# Shaping a minibinder around a phenylalanine on a DUF4440 protein

A phenylalanine sits at the end of a strand in this target, a DUF4440 domain-containing protein from Bacteroidota, just before the chain turns through a leucine and a glycine. Our binder is a helical miniprotein of 63 residues that lies against it. All the structures and binding outcomes here come from a model, and none has been measured.

Target sequence: METPTKITPQQIEEQEAILLQAMQTSNVALLDKLIHPQLQFTIPTGQVVSKAMDLEGYRSGNMTIESMAPSEQQIQIIGESAVVTVKIDMKGVFLGQPFQGLFRFTRFWKLIDNQWQIVGGSSVQINA

Starting binder: MYSEKEKEEFKEFSKNQLSFFFDLIGSDIDLDKAEKAIDEGMEKYPDYKENKEYLKEFLELYR

Co-folded model of the target and the binder:
Amino acid sequence: METPTKITPQQIEEQEAILLQAMQTSNVALLDKLIHPQLQFTIPTGQVVSKAMDLEGYRSGNMTIESMAPSEQQIQIIGESAVVTVKIDMKGVFLGQPFQGLFRFTRFWKLIDNQWQIVGGSSVQINA
Amino acid sequence: MYSEKEKEEFKEFSKNQLSFFFDLIGSDIDLDKAEKAIDEGMEKYPDYKENKEYLKEFLELYR
Repeated sequence: METPTKITPQQIEEQEAILLQAMQTSNVALLDKLIHPQLQFTIPTGQVVSKAMDLEGYRSGNMTIESMAPSEQQIQIIGESAVVTVKIDMKGVFLGQPFQGLFRFTRFWKLIDNQWQIVGGSSVQINA
Repeated sequence: MYSEKEKEEFKEFSKNQLSFFFDLIGSDIDLDKAEKAIDEGMEKYPDYKENKEYLKEFLELYR
């Protein structure tokens, strides 16, 4: 076994913060690094989207996220993987019109070549 | 070149995104403003003109 850097929940807290900042700034280059090529993500409509479809949402400019307010974040470290659940109050603009919604995200992170990458997850809309 | 199935999946994604966000926005949807944003997006994001054309097509379902 290699002499590993210790895997800690703080590492995932940092990755989650970087992810939210990338989403709020439409930093597609950073999102591309954080998202695994084989991503499967279930969006609230029930559609399973690939990395290409997820990134199109940012690259096309149809939607921008102005704020993401996380709460109730839970992190479970499982070997070289982590499961995150987090509640996010999201505000943004879609086709020139403001939207707001409350969602619970589940994200699965995996450590691959010393880089944490999102390999799967889902989001559901919740009522406050 | 994407297969017919892949093209259909991307088109379905565009339709679902429109319906999802419009449900969040609710009764205050301004269709003229949305169409203007799509048109401006075609100029600003020329690599995504096909996506914008799908959105314009689906937008007509809300008129």

That phenylalanine is the target's F94. The binder's helix 1 runs from the target's M53 and Q47 to F94 and F99, helix 2 covers the target's L95 and G96, and the following loop and helix 3 meet the target around S60.

Every edit is made in the binder. Each mutant is compared with the parent sequence, the best design so far, and its edits carry forward only if it improves on that parent.

## Helix 1 and the binder's loops

With F20->P and D28->E, predicted affinity decreases sharply. The binder's F20 rests on the target's P44, T45 and F103, whereas proline reaches only T45. Position 28 just grazes the target's Q97 either way. Proline lacks the amide hydrogen a helix needs, so a distorted helix 1 is a plausible cause, although neither edit is tested alone.

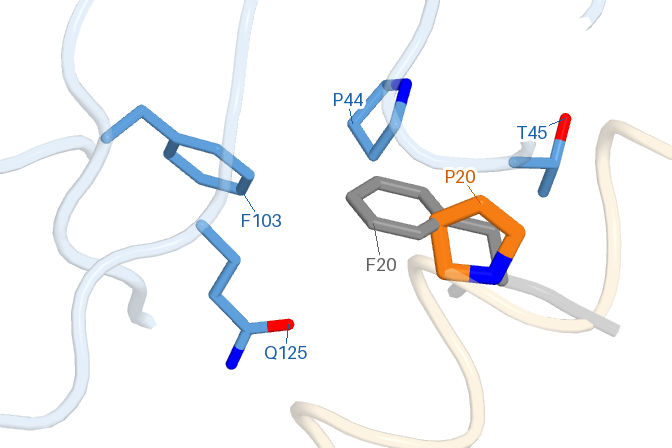
F20->P beside the target's P44, T45 and F103, with the old side chain gray, the new one orange and target residues blue. Here and below, any dashes link polar atoms that lie close in one sampled model; some don't hold up in repeat predictions, and the text doesn't count them.

The pair E9->I and N51->Q is predicted to be harmless, but no better. Isoleucine settles against the target's M53, which glutamate hardly reaches, while Q51 gives up the hydrogen bond from N51 to the target's E56. A gain and a loss may be cancelling.

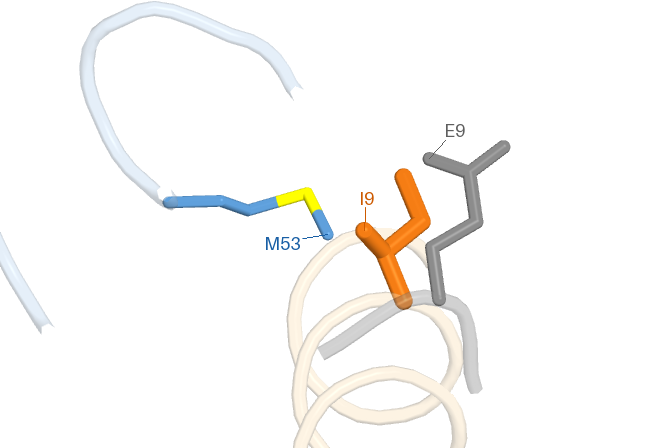
E9->I next to the target's M53.

F22->S together with Y45->T is predicted to destabilize the complex severely. The binder's F22 lies on the target's F94, and Y45 covers its S60 and G61. Neither small, polar replacement keeps a steady contact. The binder shifts, and its L18 also leaves F94, suggesting that at least one of these rings helps seat it.

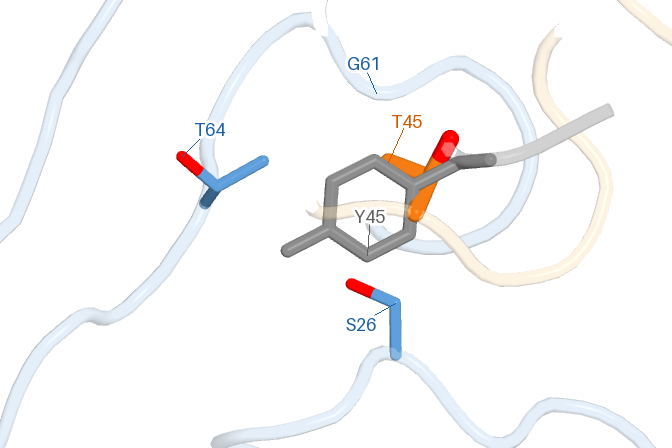
Y45->T with the target's S26, G61 and T64, the old binder laid onto the new pose.

Predicted affinity increases with E9->L and Y48->T. Leucine in helix 1 leans on the target's M53, a natural partner for a nonpolar side chain, and a backbone hydrogen bond forms between position 9 and the target's Q47. In the loop, threonine keeps the tyrosine's contact with the target's S60 but releases E56 and R59, so a broad ring seems unnecessary there. Either edit could be responsible, and both enter the parent sequence.

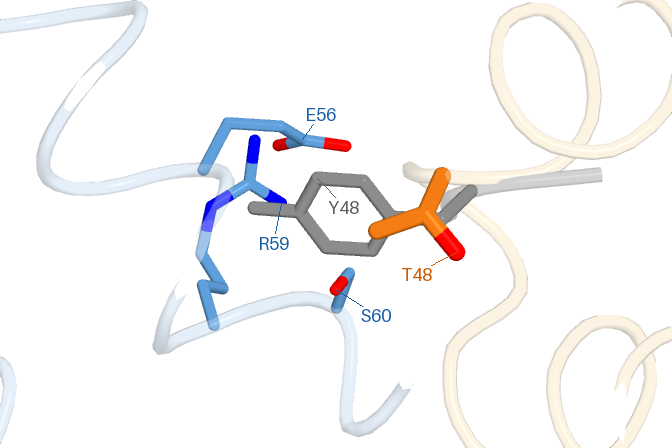
Y48->T alongside the target's E56, R59 and S60.

## Helix 1 along Q47 and M53

Combining F10->L with Q17->I leaves predicted affinity essentially unchanged. The binder's F10 spans the target's A52, M53 and E56, while leucine holds only M53. Isoleucine at 17 turns a glancing approach to the target's F94 into real packing, which may make up the difference. The parent sequence stays.

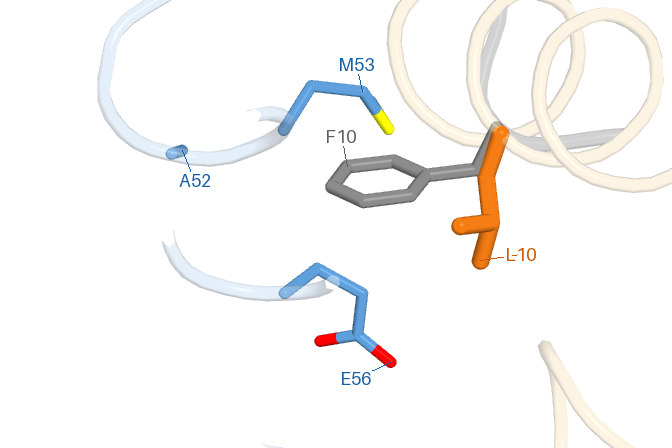
F10->L facing the target's A52, M53 and E56.

The mutant carrying N16->Y and Q17->V is predicted to destabilize the complex. The binder's N16 touches the target's T45 and hydrogen-bonds to Q47. Tyrosine merely rests on Q47, and the backbone bond from the binder's L9 to that residue disappears too. V17 scarcely reaches the target's F94. A compact amide probably suits this polar spot better than a ring.

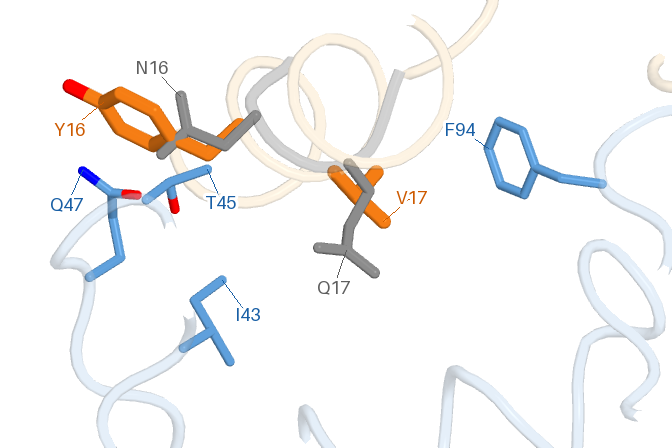
N16->Y and Q17->V near the target's I43, T45, Q47 and F94.

L9->Y plus I38->M is predicted to be very harmful. Tyrosine retains the target's M53 and lies against Q47, exchanging the backbone hydrogen bond there for a bond to the backbone of the target's V48. Methionine in helix 2 covers the target's L95, as isoleucine does. These contacts do not explain so large a drop.

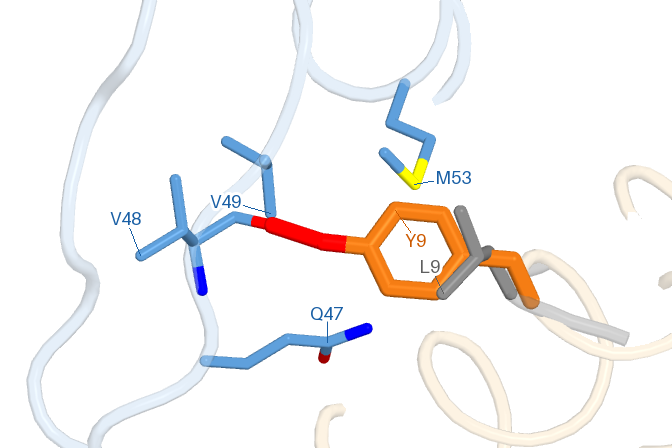
L9->Y among the target's Q47, V48, V49 and M53.

## The F94 turn and the M53 patch

Predicted affinity decreases steeply with I29->T and D30->A. In the parent sequence, loop residue D30 makes a backbone hydrogen bond with the target's Q97, and I29 brushes the same residue. Both replacements lose touch, and the binder's K33 comes away from the target's G96. Aspartate often caps the start of a helix, so the edits may loosen the loop that positions helix 2.

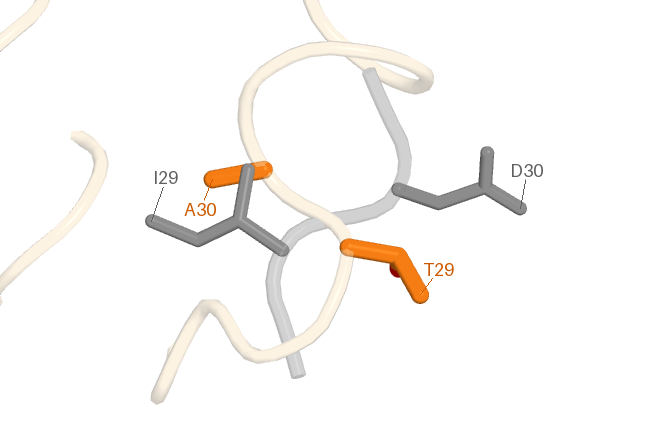
D30->A and I29->T, with the old binder laid onto the new pose and no target residue close enough to draw.

L9->H and A34->Y are predicted to destabilize the complex strongly. Histidine keeps leucine's contacts with the target's Q47 and M53. In helix 2, A34 touches only the target's L95, while tyrosine spreads over F94, L95 and Q97. Meanwhile the binder's F22 loses F94 and its D30 loses the bond to Q97. The new ring may be crowding out established contacts.

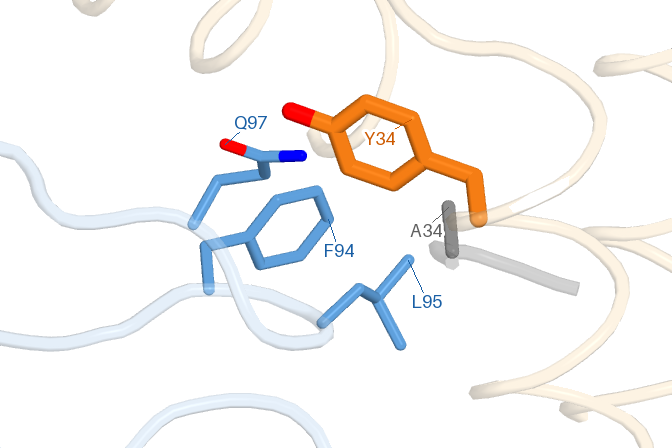
A34->Y against the target's F94, L95 and Q97.

For L9->A with F13->L, predicted affinity holds about level. Alanine preserves the contact with the target's M53 and the backbone bond to Q47. Leucine at 13 stays on the target's Q47 and M53 but falls short of I43 and V49, which phenylalanine reaches. This patch apparently tolerates somewhat smaller nonpolar groups, though the parent sequence is retained.

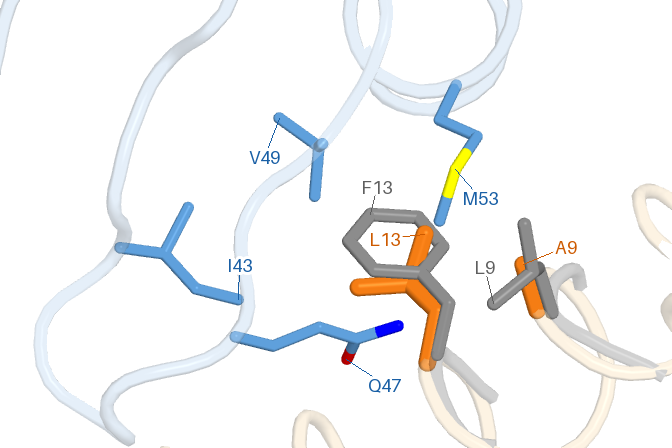
F13->L and L9->A beside the target's I43, Q47, V49 and M53.

Y2->W paired with L18->Y is predicted to be highly harmful. Tryptophan near the binder's N-terminus lands on the target's M53 and E56, where tyrosine only skims A52 and R59, and the binder's F10 loses A52. Y18 keeps leucine's contact with the target's F94 and adds L95. Extra contact is no guarantee of fit: either larger ring could disturb its neighbors.

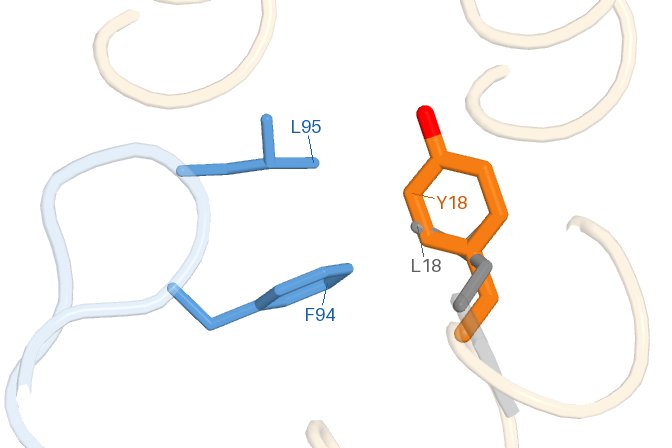
L18->Y next to the target's F94 and L95.

## The edges at T45 and S60

F20->M with D28->N is predicted to stabilize the complex. Methionine keeps the target's P44 while letting go of T45 and F103, and N28, like aspartate, only grazes Q97. Nearby, the binder's N16 gains a hydrogen bond to T45, and F13 trades packing on Q47 for a backbone bond to it. Unlike proline, methionine is flexible and comfortable in a helix, which may let these bonds form, but the removed charge at 28 could also matter. This mutant becomes the parent sequence.

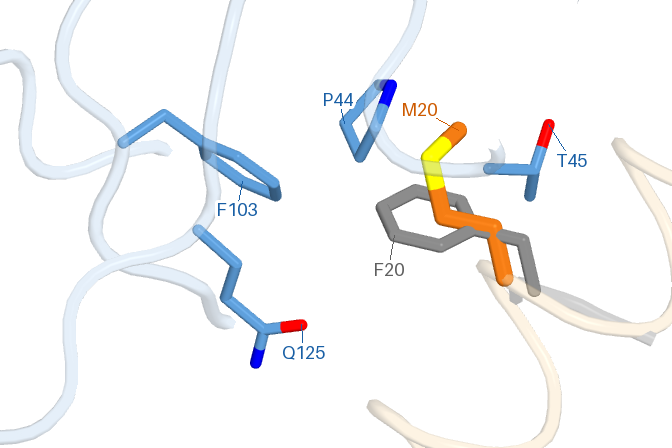
F20->M near the target's P44, T45 and F103.

Making N16->S and the reversion M20->F decreases predicted affinity. Serine still hydrogen-bonds to the target's T45 and Q47 but no longer packs against T45. The restored ring regains the target's F103, while the binder's E12 and F13 lose their hold on Q47. This fits a preference for methionine at 20, although serine may share the blame.

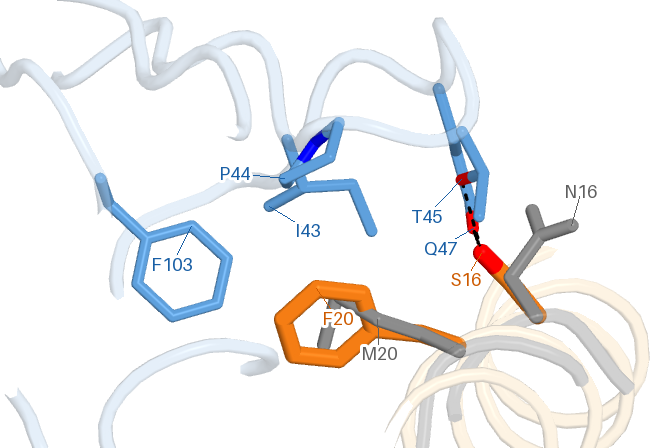
N16->S and M20->F with the target's P44, T45, Q47 and F103.

The loop edits Y45->F and T48->D are predicted to be helpful. Phenylalanine covers the target's S60 and G61 just as tyrosine does, so the hydroxyl looks dispensable. Aspartate keeps threonine's contact with S60 but brings a negative charge close to the target's E56, which would ordinarily repel it. The gain is not evident from the contacts and may arise within the loop itself. Both edits join the parent sequence.

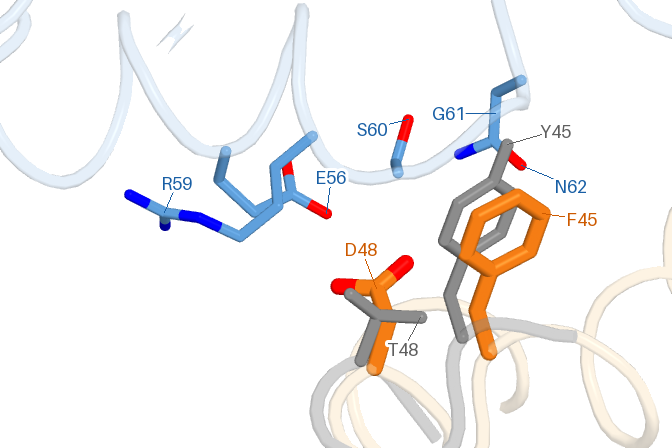
Y45->F and T48->D along the target's E56, R59, S60 and G61.

## The aromatic face of helix 1

Predicted affinity decreases when Y2->F accompanies F13->A. Position 2 loses only a faint contact with the target's A52. Alanine at 13 keeps the backbone bond to the target's Q47 but abandons I43, V49 and M53, and the binder's N51 loses its bond to E56. A methyl group is probably too small for a patch that leucine can still partly cover.

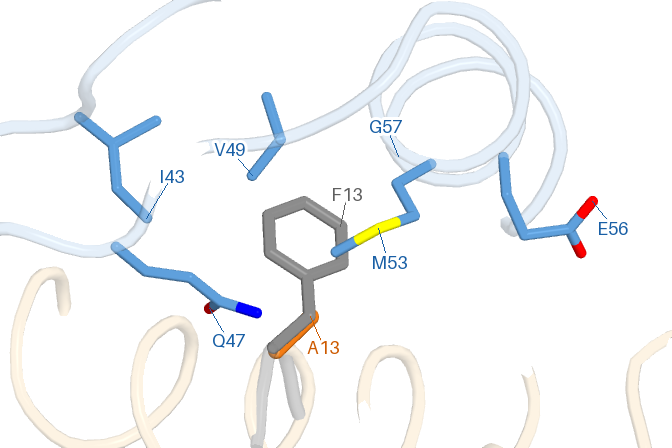
F13->A opposite the target's I43, Q47, V49 and M53.

L18->Y, this time with F21->M, is predicted to destabilize the complex greatly. Tyrosine stays on the target's F94 and adds a hydrogen bond to N62, while methionine touches the target's M63, F94 and F99, as the ring does. Farther along the helix, the binder's L9 and F13 both lose their backbone bonds to Q47. Tyrosine at 18 is again a suspect, though methionine may also fill the aromatic cluster less well.

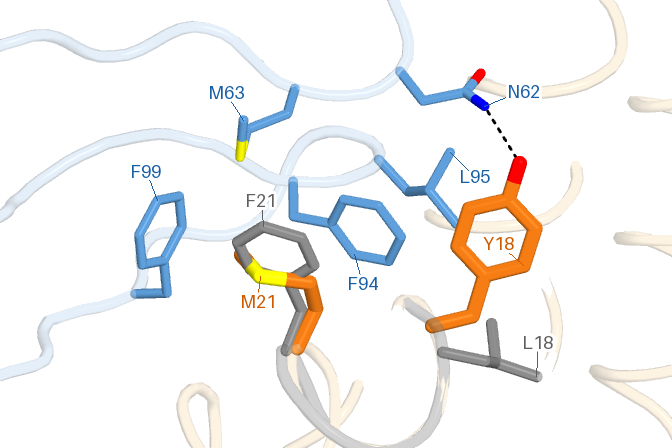
F21->M and L18->Y among the target's N62, M63, F94, L95 and F99.

With F13->M and A37->V, predicted affinity decreases dramatically. Methionine reaches the target's I43, Q47 and V49 but not M53, and the binder's L9 and N16 lose hydrogen bonds to Q47 and T45, respectively. Valine stays on the target's L95. Since even alanine at 13 comes with a milder decline, the branched valine may be straining helix 2, but the pair cannot be separated.

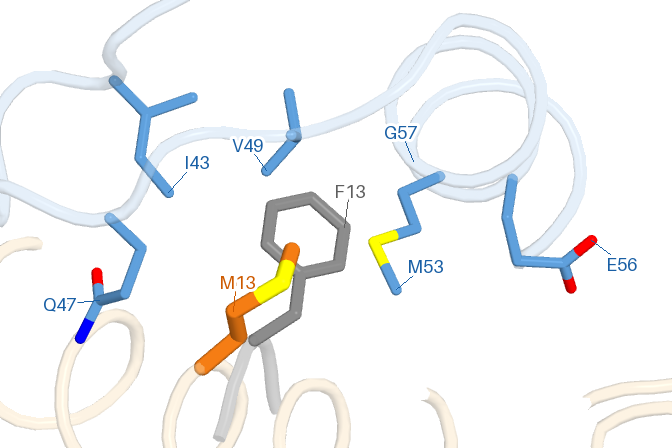
F13->M beside the target's I43, Q47, V49 and M53.

## What this target wants

The best design overall combines E9->L, F20->M, D28->N, Y45->F and Y48->D, the last by way of threonine. Its predicted affinity is far higher than that of the starting binder, and its interface is modelled with confidence.

Final binder: MYSEKEKELFKEFSKNQLSMFFDLIGSNIDLDKAEKAIDEGMEKFPDDKENKEYLKEFLELYR

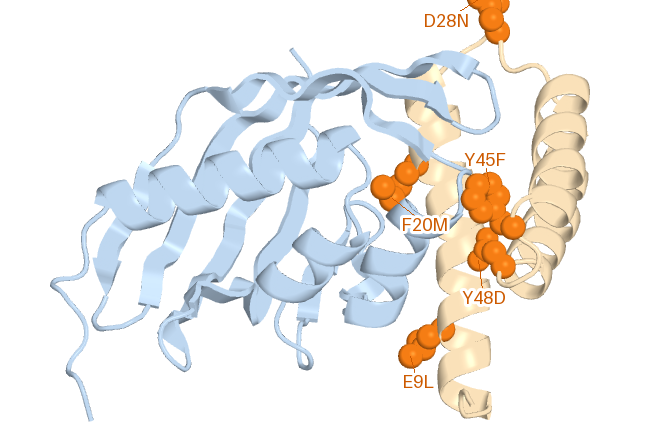
The whole final complex, with the target pale blue, the binder pale orange and side chains that differ from the start as orange spheres.

Because the edits come in pairs, preferences at single positions remain inferences. The predictions favor a nonpolar face on helix 1, with the binder's L18, F21, F22, L24 and I25 over the target's F94 and F99. Binder positions 9, 10 and 13 cover the patch around the target's M53, best with leucine at 9 and phenylalanine at the other two, although some trimming is tolerated. Between these patches, the favored arrangement is asparagine at 16, bonding to the target's T45 and Q47, with methionine at 20 on P44.

Around the target's L95, the predictions favor alanine at binder positions 34 and 37, isoleucine at 38, and an intact I29 and D30 leading into helix 2. Near the target's S60, they favor a ring at 45 and a short polar residue at 48, with the binder's N51 and K52 supplying hydrogen bonds.

The changes to avoid, as modelled, are proline within helix 1, rings at 9, 16, 18 or 34, alanine at 13, and small polar replacements for the rings at 22 and 45.